# A helical minibinder against a YciI family protein

The target was a YciI family protein from Micrococcaceae, possibly a single domain of it, and the starting design was a 79-residue minibinder with three helices. All structures here were modelled by computer, and the outcomes are predictions drawn from those complexes, not measurements.

Target: MWRNLSFSWPPTQAATFPEQKLQSMQPSPPRIQYAIYCLDGPNRQELRARNLKSHKCHIEHWAPHIIMSGPLLAADGKSREGQLYVIEVESADEARRFVHDDPFTIAKIFTQISIQRFSPRIHMGRRTKDAQLIV

Starting design: MKKAKDMTKEELIDKIEDFLAYFVNVYLKRGSKDIYKVKKKSVKINIEIANMNREELIKKYEEIKADYEKLKKEVEENQ

Co-folded model of the target and the binder:
Amino acid sequence: MWRNLSFSWPPTQAATFPEQKLQSMQPSPPRIQYAIYCLDGPNRQELRARNLKSHKCHIEHWAPHIIMSGPLLAADGKSREGQLYVIEVESADEARRFVHDDPFTIAKIFTQISIQRFSPRIHMGRRTKDAQLIV
Amino acid sequence: MKKAKDMTKEELIDKIEDFLAYFVNVYLKRGSKDIYKVKKKSVKINIEIANMNREELIKKYEEIKADYEKLKKEVEENQ
């Protein structure tokens, strides 16, 4: 009896990007803030549980870009109904990639997603510098 | 090590989810162009196992564990 045992996942190697793309010498482009509002479809609690670990990997990978994040809750303060993010990225395309690559989006846990460019006026109860320009 | 036949359904599901999270993390850290495909596959499996009986879970666990061991060896050889 023969059995061809193969690895059933895609190759792990990145495209051949040389490590000379270590662009620590290049200034970072300006970052843009986005507010991302995600709502769960109905009856997603089991799907959330099954995909939570993969979701955490996604979030931890993006953590340097996340200004704040947290679940949206039902009125009882217990049931999760969605997620709110405020992130900073280089473009609208990057914001879309963040939320659509989320395992919660892929699993159709998030069924309504809104992405809007965000200009913070108050943070931690204090006005931002942009708000101070309104004189 | 606890054998699959000695695991509960909940233990089997939890370990499969651990393996899938490991795959996602490896592909993310390497900047693989196929990361979206890996995430889609992991989501598909996470959904499938929720509806499996224990015997089906044992088979899936052994399949995913074998892929995990191959990937872990590859990661260690490329360190």

The binder's first helix lay along the target helix bearing Arg50, Lys53, Cys57 and His61. Its Glu17 formed a salt bridge with target Arg50, while its Asp14 and Asp18 paired with target Lys53. The second helix reached the target's Pro103, Ile106 and Ala107. All three helices touched a target loop containing Phe7, Trp9 and Pro10.

Each trial altered the best design so far, called the parent. Every change named is in the binder.

## Trial 1: Asp14 to Gly, Lys39 to Ile, Ala50 to Gly

The variant came out far behind in the prediction, with no reliable placement, and was dropped. Asp14 had paired with target Lys53, Lys39 had hydrogen-bonded to target His58 and the Asp101 backbone, and Ala50 had rested against target Arg50. The new side chains cannot form those polar bonds, and the glycines may also have loosened the first two helices.

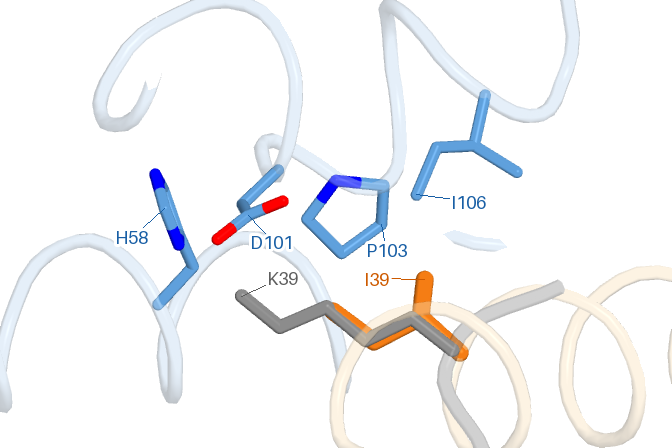
Lys39 to Ile near target His58, Asp101, Pro103 and Ile106, with the old side chain gray, the new one orange and the target blue. Only one of the repeated predictions is pictured each time, with dashes for its possible hydrogen bonds; only those that persist from model to model count as bonds in the text.

## Trial 2: Tyr27 to Val, Tyr36 to Arg, Lys41 to Tyr

The modelled interface deteriorated sharply, leaving the pose uncertain and the parent in place. Tyr27, on the first helix, had hydrogen-bonded to the target's Pro10 backbone, which valine's side chain cannot do. On the second helix, Tyr36 had covered target Asp101 and Ile106, and Lys41 had bonded to target Ser8. Any of these changes could have been responsible.

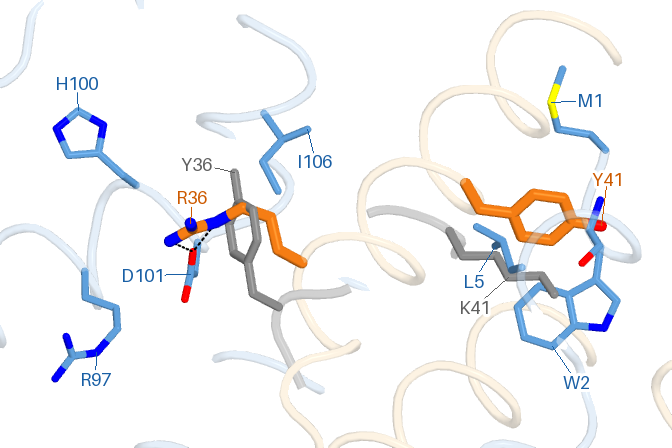
Lys41 to Tyr and Tyr36 to Arg, with target Trp2, Leu5, Asp101 and Ile106.

## Trial 3: Phe23 to Met, Lys39 to Pro

This pair was predicted to bind far more weakly and was discarded. No dependable complex emerged. Methionine removed the aromatic ring that had met target Trp9, while proline, lacking a backbone amide hydrogen, probably disturbed the second helix.

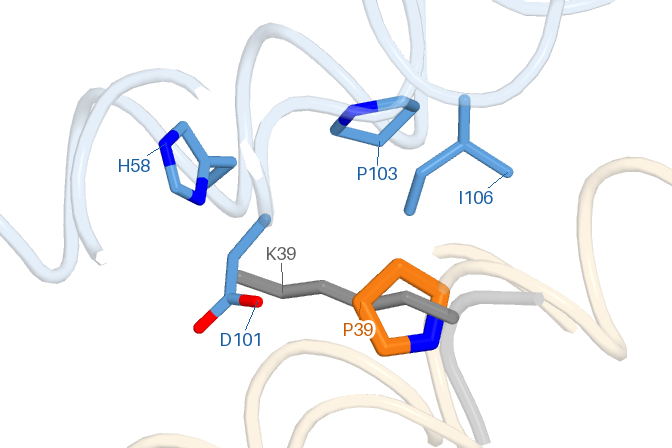
Lys39 to Pro beside target His58, Asp101, Pro103 and Ile106.

## Trial 4: Phe23 to Leu, Arg30 to Tyr

These changes were expected to reduce affinity greatly, so the parent stayed. Leucine offered target Trp9 no ring, and tyrosine replaced the arginine that had hydrogen-bonded to target Thr12. With the docking unresolved, neither could be singled out.

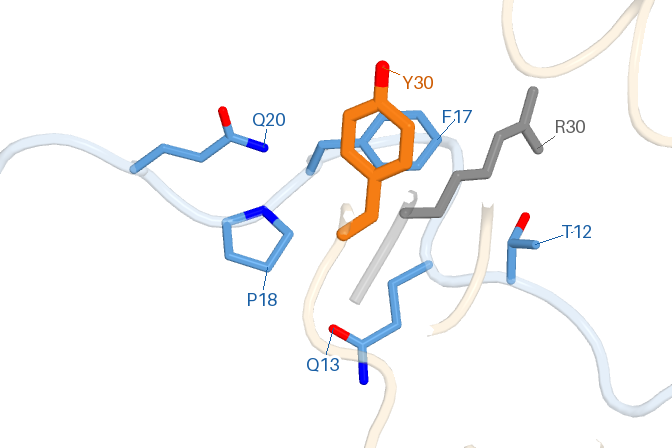
Arg30 to Tyr near target Thr12, Gln13 and Phe17.

## Trial 5: Asp18 to Arg, Val43 to Ala

The design fell far behind in the prediction, found no convincing orientation and was set aside. Arginine put a positive charge where Asp18 had attracted target Lys53. Alanine probably left less nonpolar surface against target Pro103, Ile106 and Ala107, where Val43 had nestled.

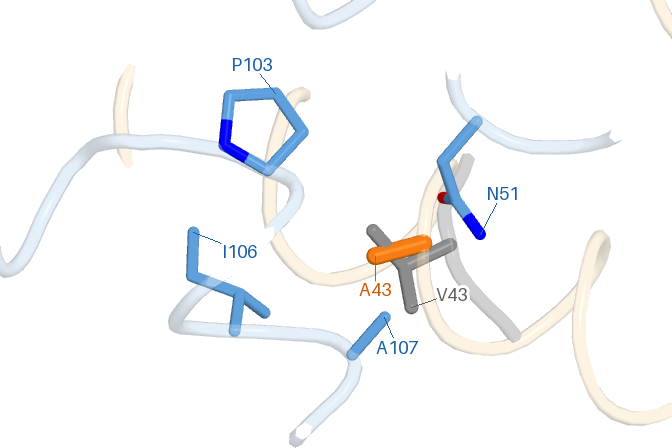
Val43 to Ala facing target Asn51, Pro103, Ile106 and Ala107.

## Trial 6: Lys41 to Phe, Lys65 to Phe

The modelled interface improved, and both changes entered the parent. Lys41 had hydrogen-bonded to target Ser8 and touched Trp9. Phe41 gave up those bonds and lay against target Phe7 and Trp9, plausibly a better match for an aromatic loop. Binder Tyr27 also reached Trp9, while binder Leu20 and Ile45 drew away from it. Position 65, on the third helix, made no lasting target contact with either side chain, though a contribution could not be excluded.

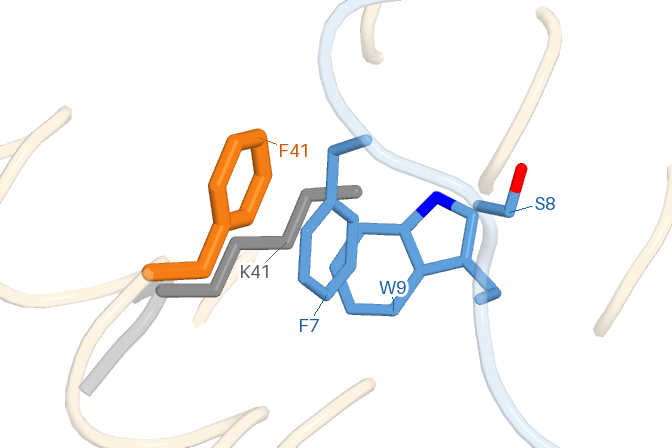
Lys41 to Phe beside target Phe7, Ser8 and Trp9.

## Trial 7: Lys15 to Gln, Glu17 to Gln

Much weaker binding was predicted, and the pair was not kept. Both positions lay on the first helix, where Lys15 had no regular target partner. Gln17 lacked the charge for Glu17's salt bridge to target Arg50, a possible cause that the uncertain pose left unconfirmed.

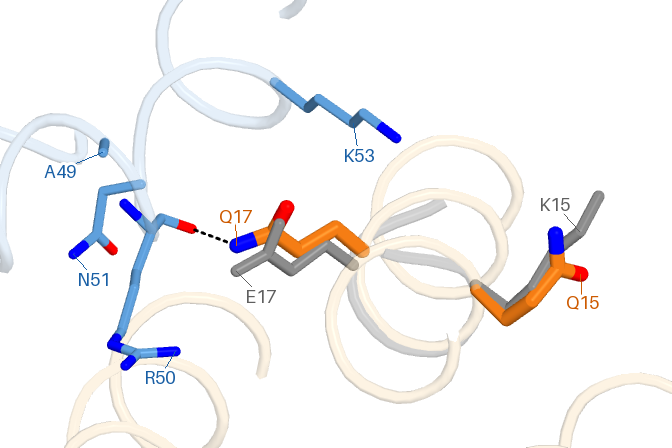
Glu17 to Gln and Lys15 to Gln near target Arg50 and Lys53.

## Trial 8: Glu17 to Lys, Asp67 to Leu

The prediction put this variant far behind the parent, which was retained. No trustworthy arrangement was found. Lys17 would be expected to repel target Arg50, and leucine could not reproduce the hydrogen bond from third-helix Asp67 to target Trp9.

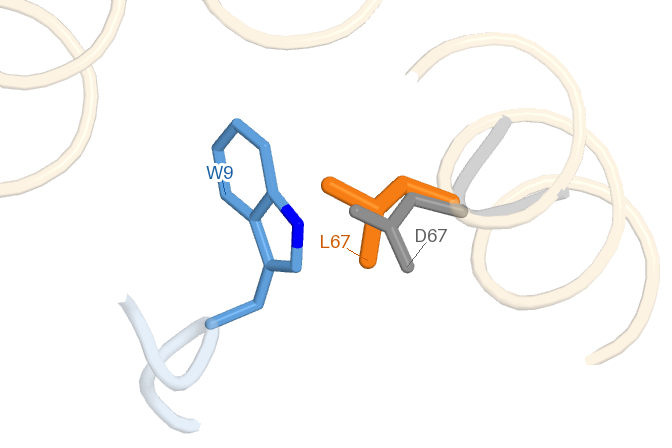
Asp67 to Leu beside target Trp9, with the variant laid onto the parent's pose.

## Trial 9: Glu48 to Asp, Asp67 to Leu

Here the modelled interface deteriorated severely, without a settled pose, and the variant was rejected. Glu48 had no persistent target contact, so suspicion fell again on losing Asp67's bond to target Trp9. However, aspartate favors helices less than glutamate does and might have unsettled the second helix.

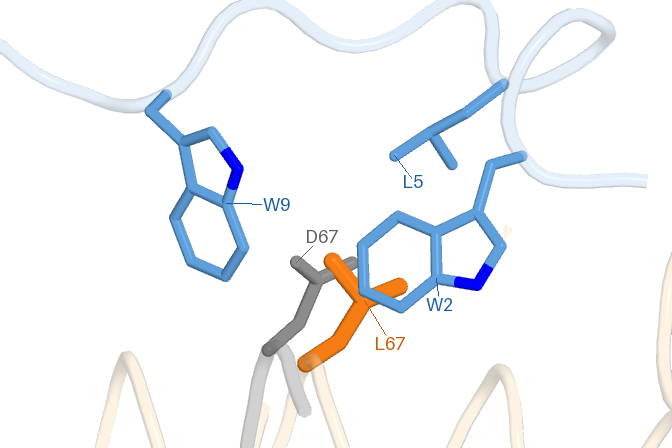
Asp67 to Leu with target Trp2, Leu5 and Trp9.

## Trial 10: Asp14 to Gln, Ala50 to Gln

A large reduction in affinity was expected, and the parent stood. Neutral Gln14 could not keep the salt bridge to target Lys53, and Gln50 may have crowded target Arg50, against which the small alanine had fitted. The model was too uncertain to show either effect.

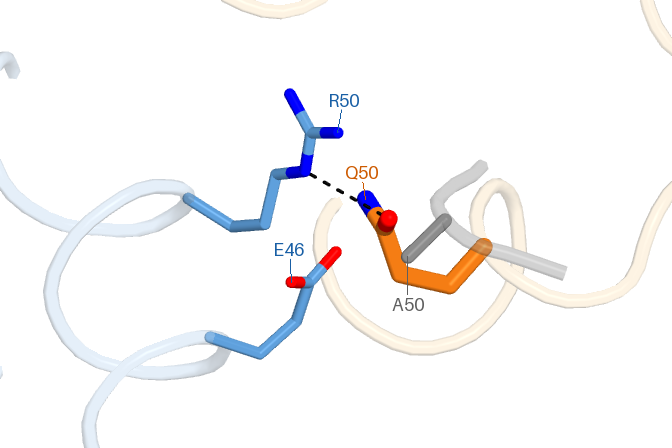
Ala50 to Gln near target Glu46 and Arg50.

## Trial 11: Glu17 to Lys, Leu20 to Gln

This combination came out far behind in the prediction and was abandoned, its position on the target undefined. Leu20 had only grazed target Trp9, making the charge reversal opposite target Arg50 the likelier cause, although a polar residue at 20 could have weakened the fold.

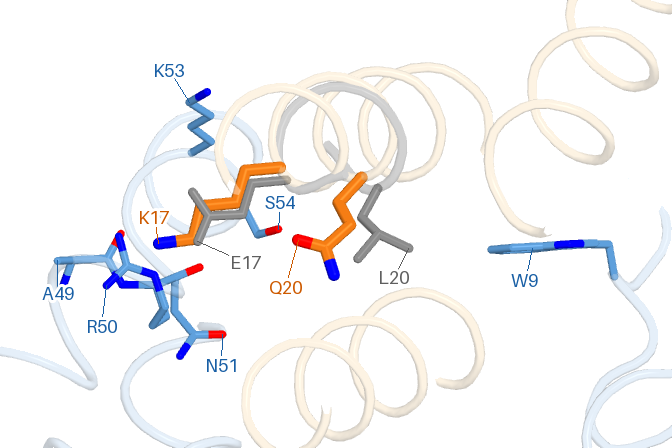
Glu17 to Lys and Leu20 to Gln near target Trp9, Arg50 and Lys53, with the variant laid onto the parent's pose.

## Trial 12: Thr8 to Asn, Lys39 to Gln

The variant was predicted to bind more tightly and became the parent. Gln39 settled against target Pro103, giving up lysine's hydrogen bonds to target His58 and Asp101, so those bonds appeared dispensable. Binder Ser42 gained a hydrogen bond to target Ser54, while binder Asn46 lost one to target Asn51. Glutamine, neutral and more comfortable in a helix than isoleucine or proline, may have suited this partly nonpolar site. Loop position 8 stayed clear of the target, and its effect was not separated.

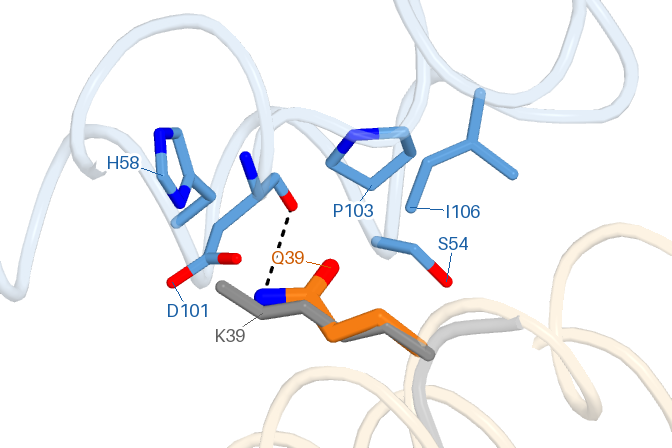
Lys39 to Gln among target Ser54, His58, Asp101, Pro103 and Ile106.

## Trial 13: Glu17 to Gln, Lys72 to Arg

These changes were expected to reduce affinity and were not adopted. Gln17 hydrogen-bonded to the backbone of target Arg50, but the salt bridge was gone, and binder Ile47 lost touch with target Leu47. New contacts from binder Val24 and Asn25 to target Cys57 apparently did not compensate. Position 72, on the third helix, remained outside the interface.

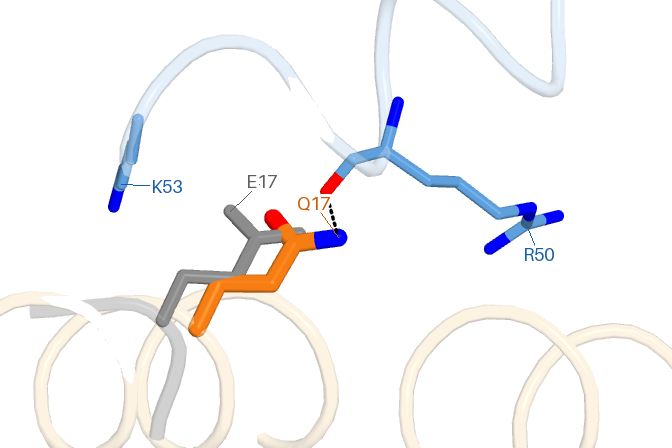
Glu17 to Gln beside target Arg50 and Lys53.

## Trial 14: Ala4 to Pro, Glu17 to Gln, Tyr36 to Gly

The modelled interface deteriorated greatly, no credible docking remained, and the parent was kept. Besides losing the salt bridge to target Arg50, the binder lost the ring covering target Ile106 and acquired a flexible glycine in its second helix. Ala4, in a loop, had not engaged the target.

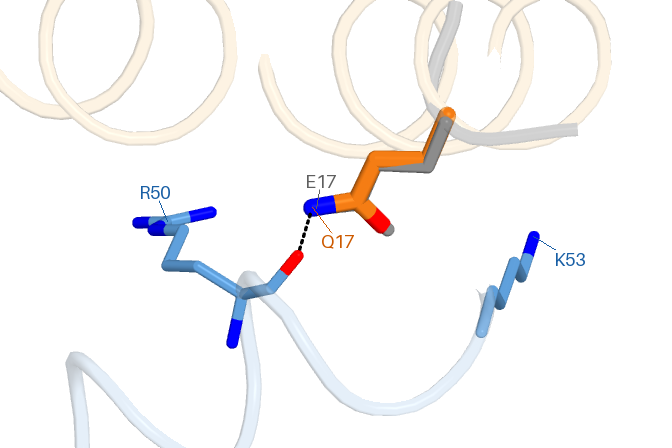
Glu17 to Gln with target Arg50 and Lys53.

## Trial 15: Tyr36 to Trp, Ile47 to Val

Binding was predicted to be far weaker, and neither change was carried forward. The larger Trp36 met target Asp101 instead of Ile106. The shorter Val47 only brushed target Leu47 and Asn51, where isoleucine had rested firmly on Leu47. Poorer nonpolar contact at both ends of the second helix may explain the decline.

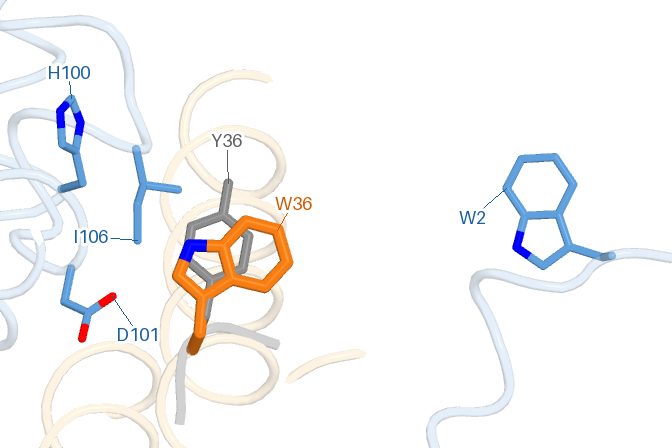
Tyr36 to Trp near target Trp2, His100, Asp101 and Ile106.

## Trial 16: Lys15 to Gln, Glu17 to Gln, Ile47 to Asp

This variant came out ahead in the prediction, and all three changes passed into the parent. Asp47 exchanged isoleucine's contact with target Leu47 for a salt bridge to target Arg50. Gln17 gave up its own bridge to that arginine, hydrogen-bonded to its backbone and lay against target Lys53. Gln15 had no steady partner, and binder Asn25 gained contact with target Cys57.

The same two glutamines had fared badly in trial 7, which suggests that Asp47 compensated by moving the arginine's acidic partner to the second helix. The parents differed, however, and Asp47 was never tested alone.

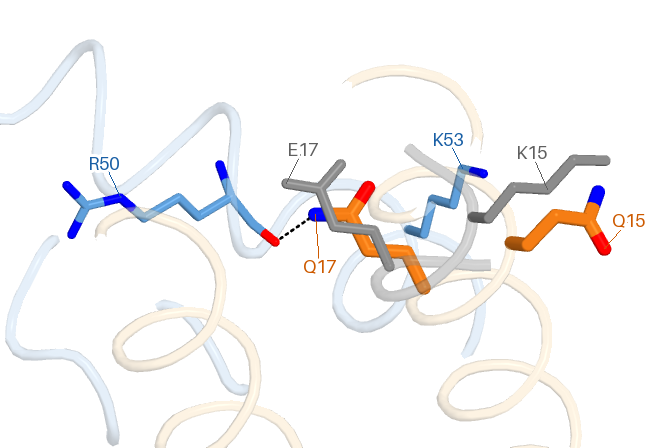
Glu17 to Gln and Lys15 to Gln beside target Arg50 and Lys53.

## Trial 17: Tyr27 to Asn, Val43 to Ser

The pair was expected to reduce affinity sharply and was dropped. Asn27 lost tyrosine's packing and hydrogen bond at target Pro10. Small, polar Ser43 left target Pro103 and only skimmed Ile106 and Ala107. The binder shifted, breaking the bond from its Ser42 to target Ser54, and new contacts with target Phe7 and Trp9 apparently could not replace these anchors.

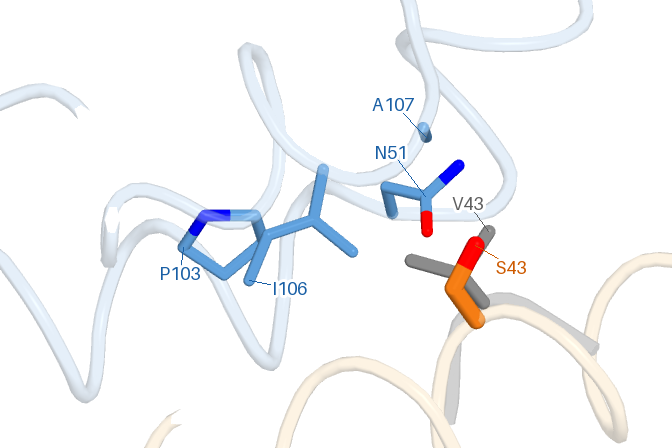
Val43 to Ser facing target Asn51, Pro103, Ile106 and Ala107.

## Trial 18: Leu28 to Val, Lys59 to Tyr, Glu63 to Phe

The prediction placed this design far behind, so the parent remained. The binder moved, and the shorter Val28 kept contact with target His61 but lost Cys57. On the third helix, Phe63 lost glutamate's faint contact with target Leu5, and position 59 stayed unengaged. These modest losses did not fully explain so large a decline.

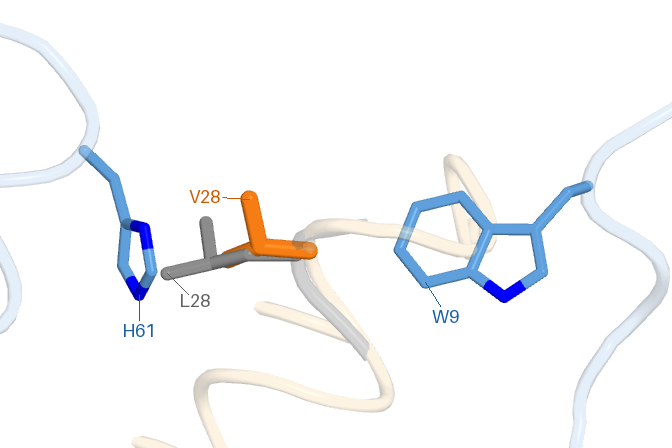
Leu28 to Val near target Trp9 and His61, with the parent binder laid onto the new pose.

## The resulting design

The best design came from trial 16. It combined Thr8 to Asn, Lys15 to Gln, Glu17 to Gln, Lys39 to Gln, Lys41 to Phe, Ile47 to Asp and Lys65 to Phe. It was predicted to bind far more tightly than the starting design, with a confidently modelled interface.

Final design: MKKAKDMNKEELIDQIQDFLAYFVNVYLKRGSKDIYKVQKFSVKINDEIANMNREELIKKYEEIFADYEKLKKEVEENQ

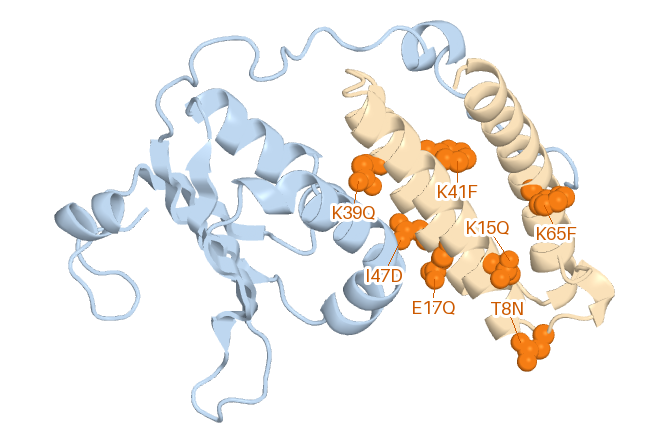
The whole final complex, with the target pale blue, the binder pale orange and side chains differing from the start as orange spheres.

## What this target wants from a binder

Because changes always came in groups, preferences at single positions remain inferences. The predictions favored acidic partners for the target's basic helix: Asp14 and Asp18 for target Lys53, and an acid for target Arg50, supplied by Glu17 or by Asp47 alongside Gln17. A small Ala50 fitted beside that arginine.

At the target's Phe7, Trp9 and Pro10 loop, they favored aromatic binder residues, namely Phe23, Tyr27 and Phe41, with Asp67 nearby. At target Pro103, Ile106 and Ala107, they favored Val43 flanked by Tyr36 and neutral Gln39. Binder Leu28 spanned target Cys57 and His61, and binder Ser42 offered a hydrogen bond to target Ser54.

The predictions disfavored positive charges at binder positions 17 and 18, leaving target Arg50 without an acid, shrinking the side chains at 27, 28 or 43, replacing Tyr36, and placing glycine or proline within the interface helices.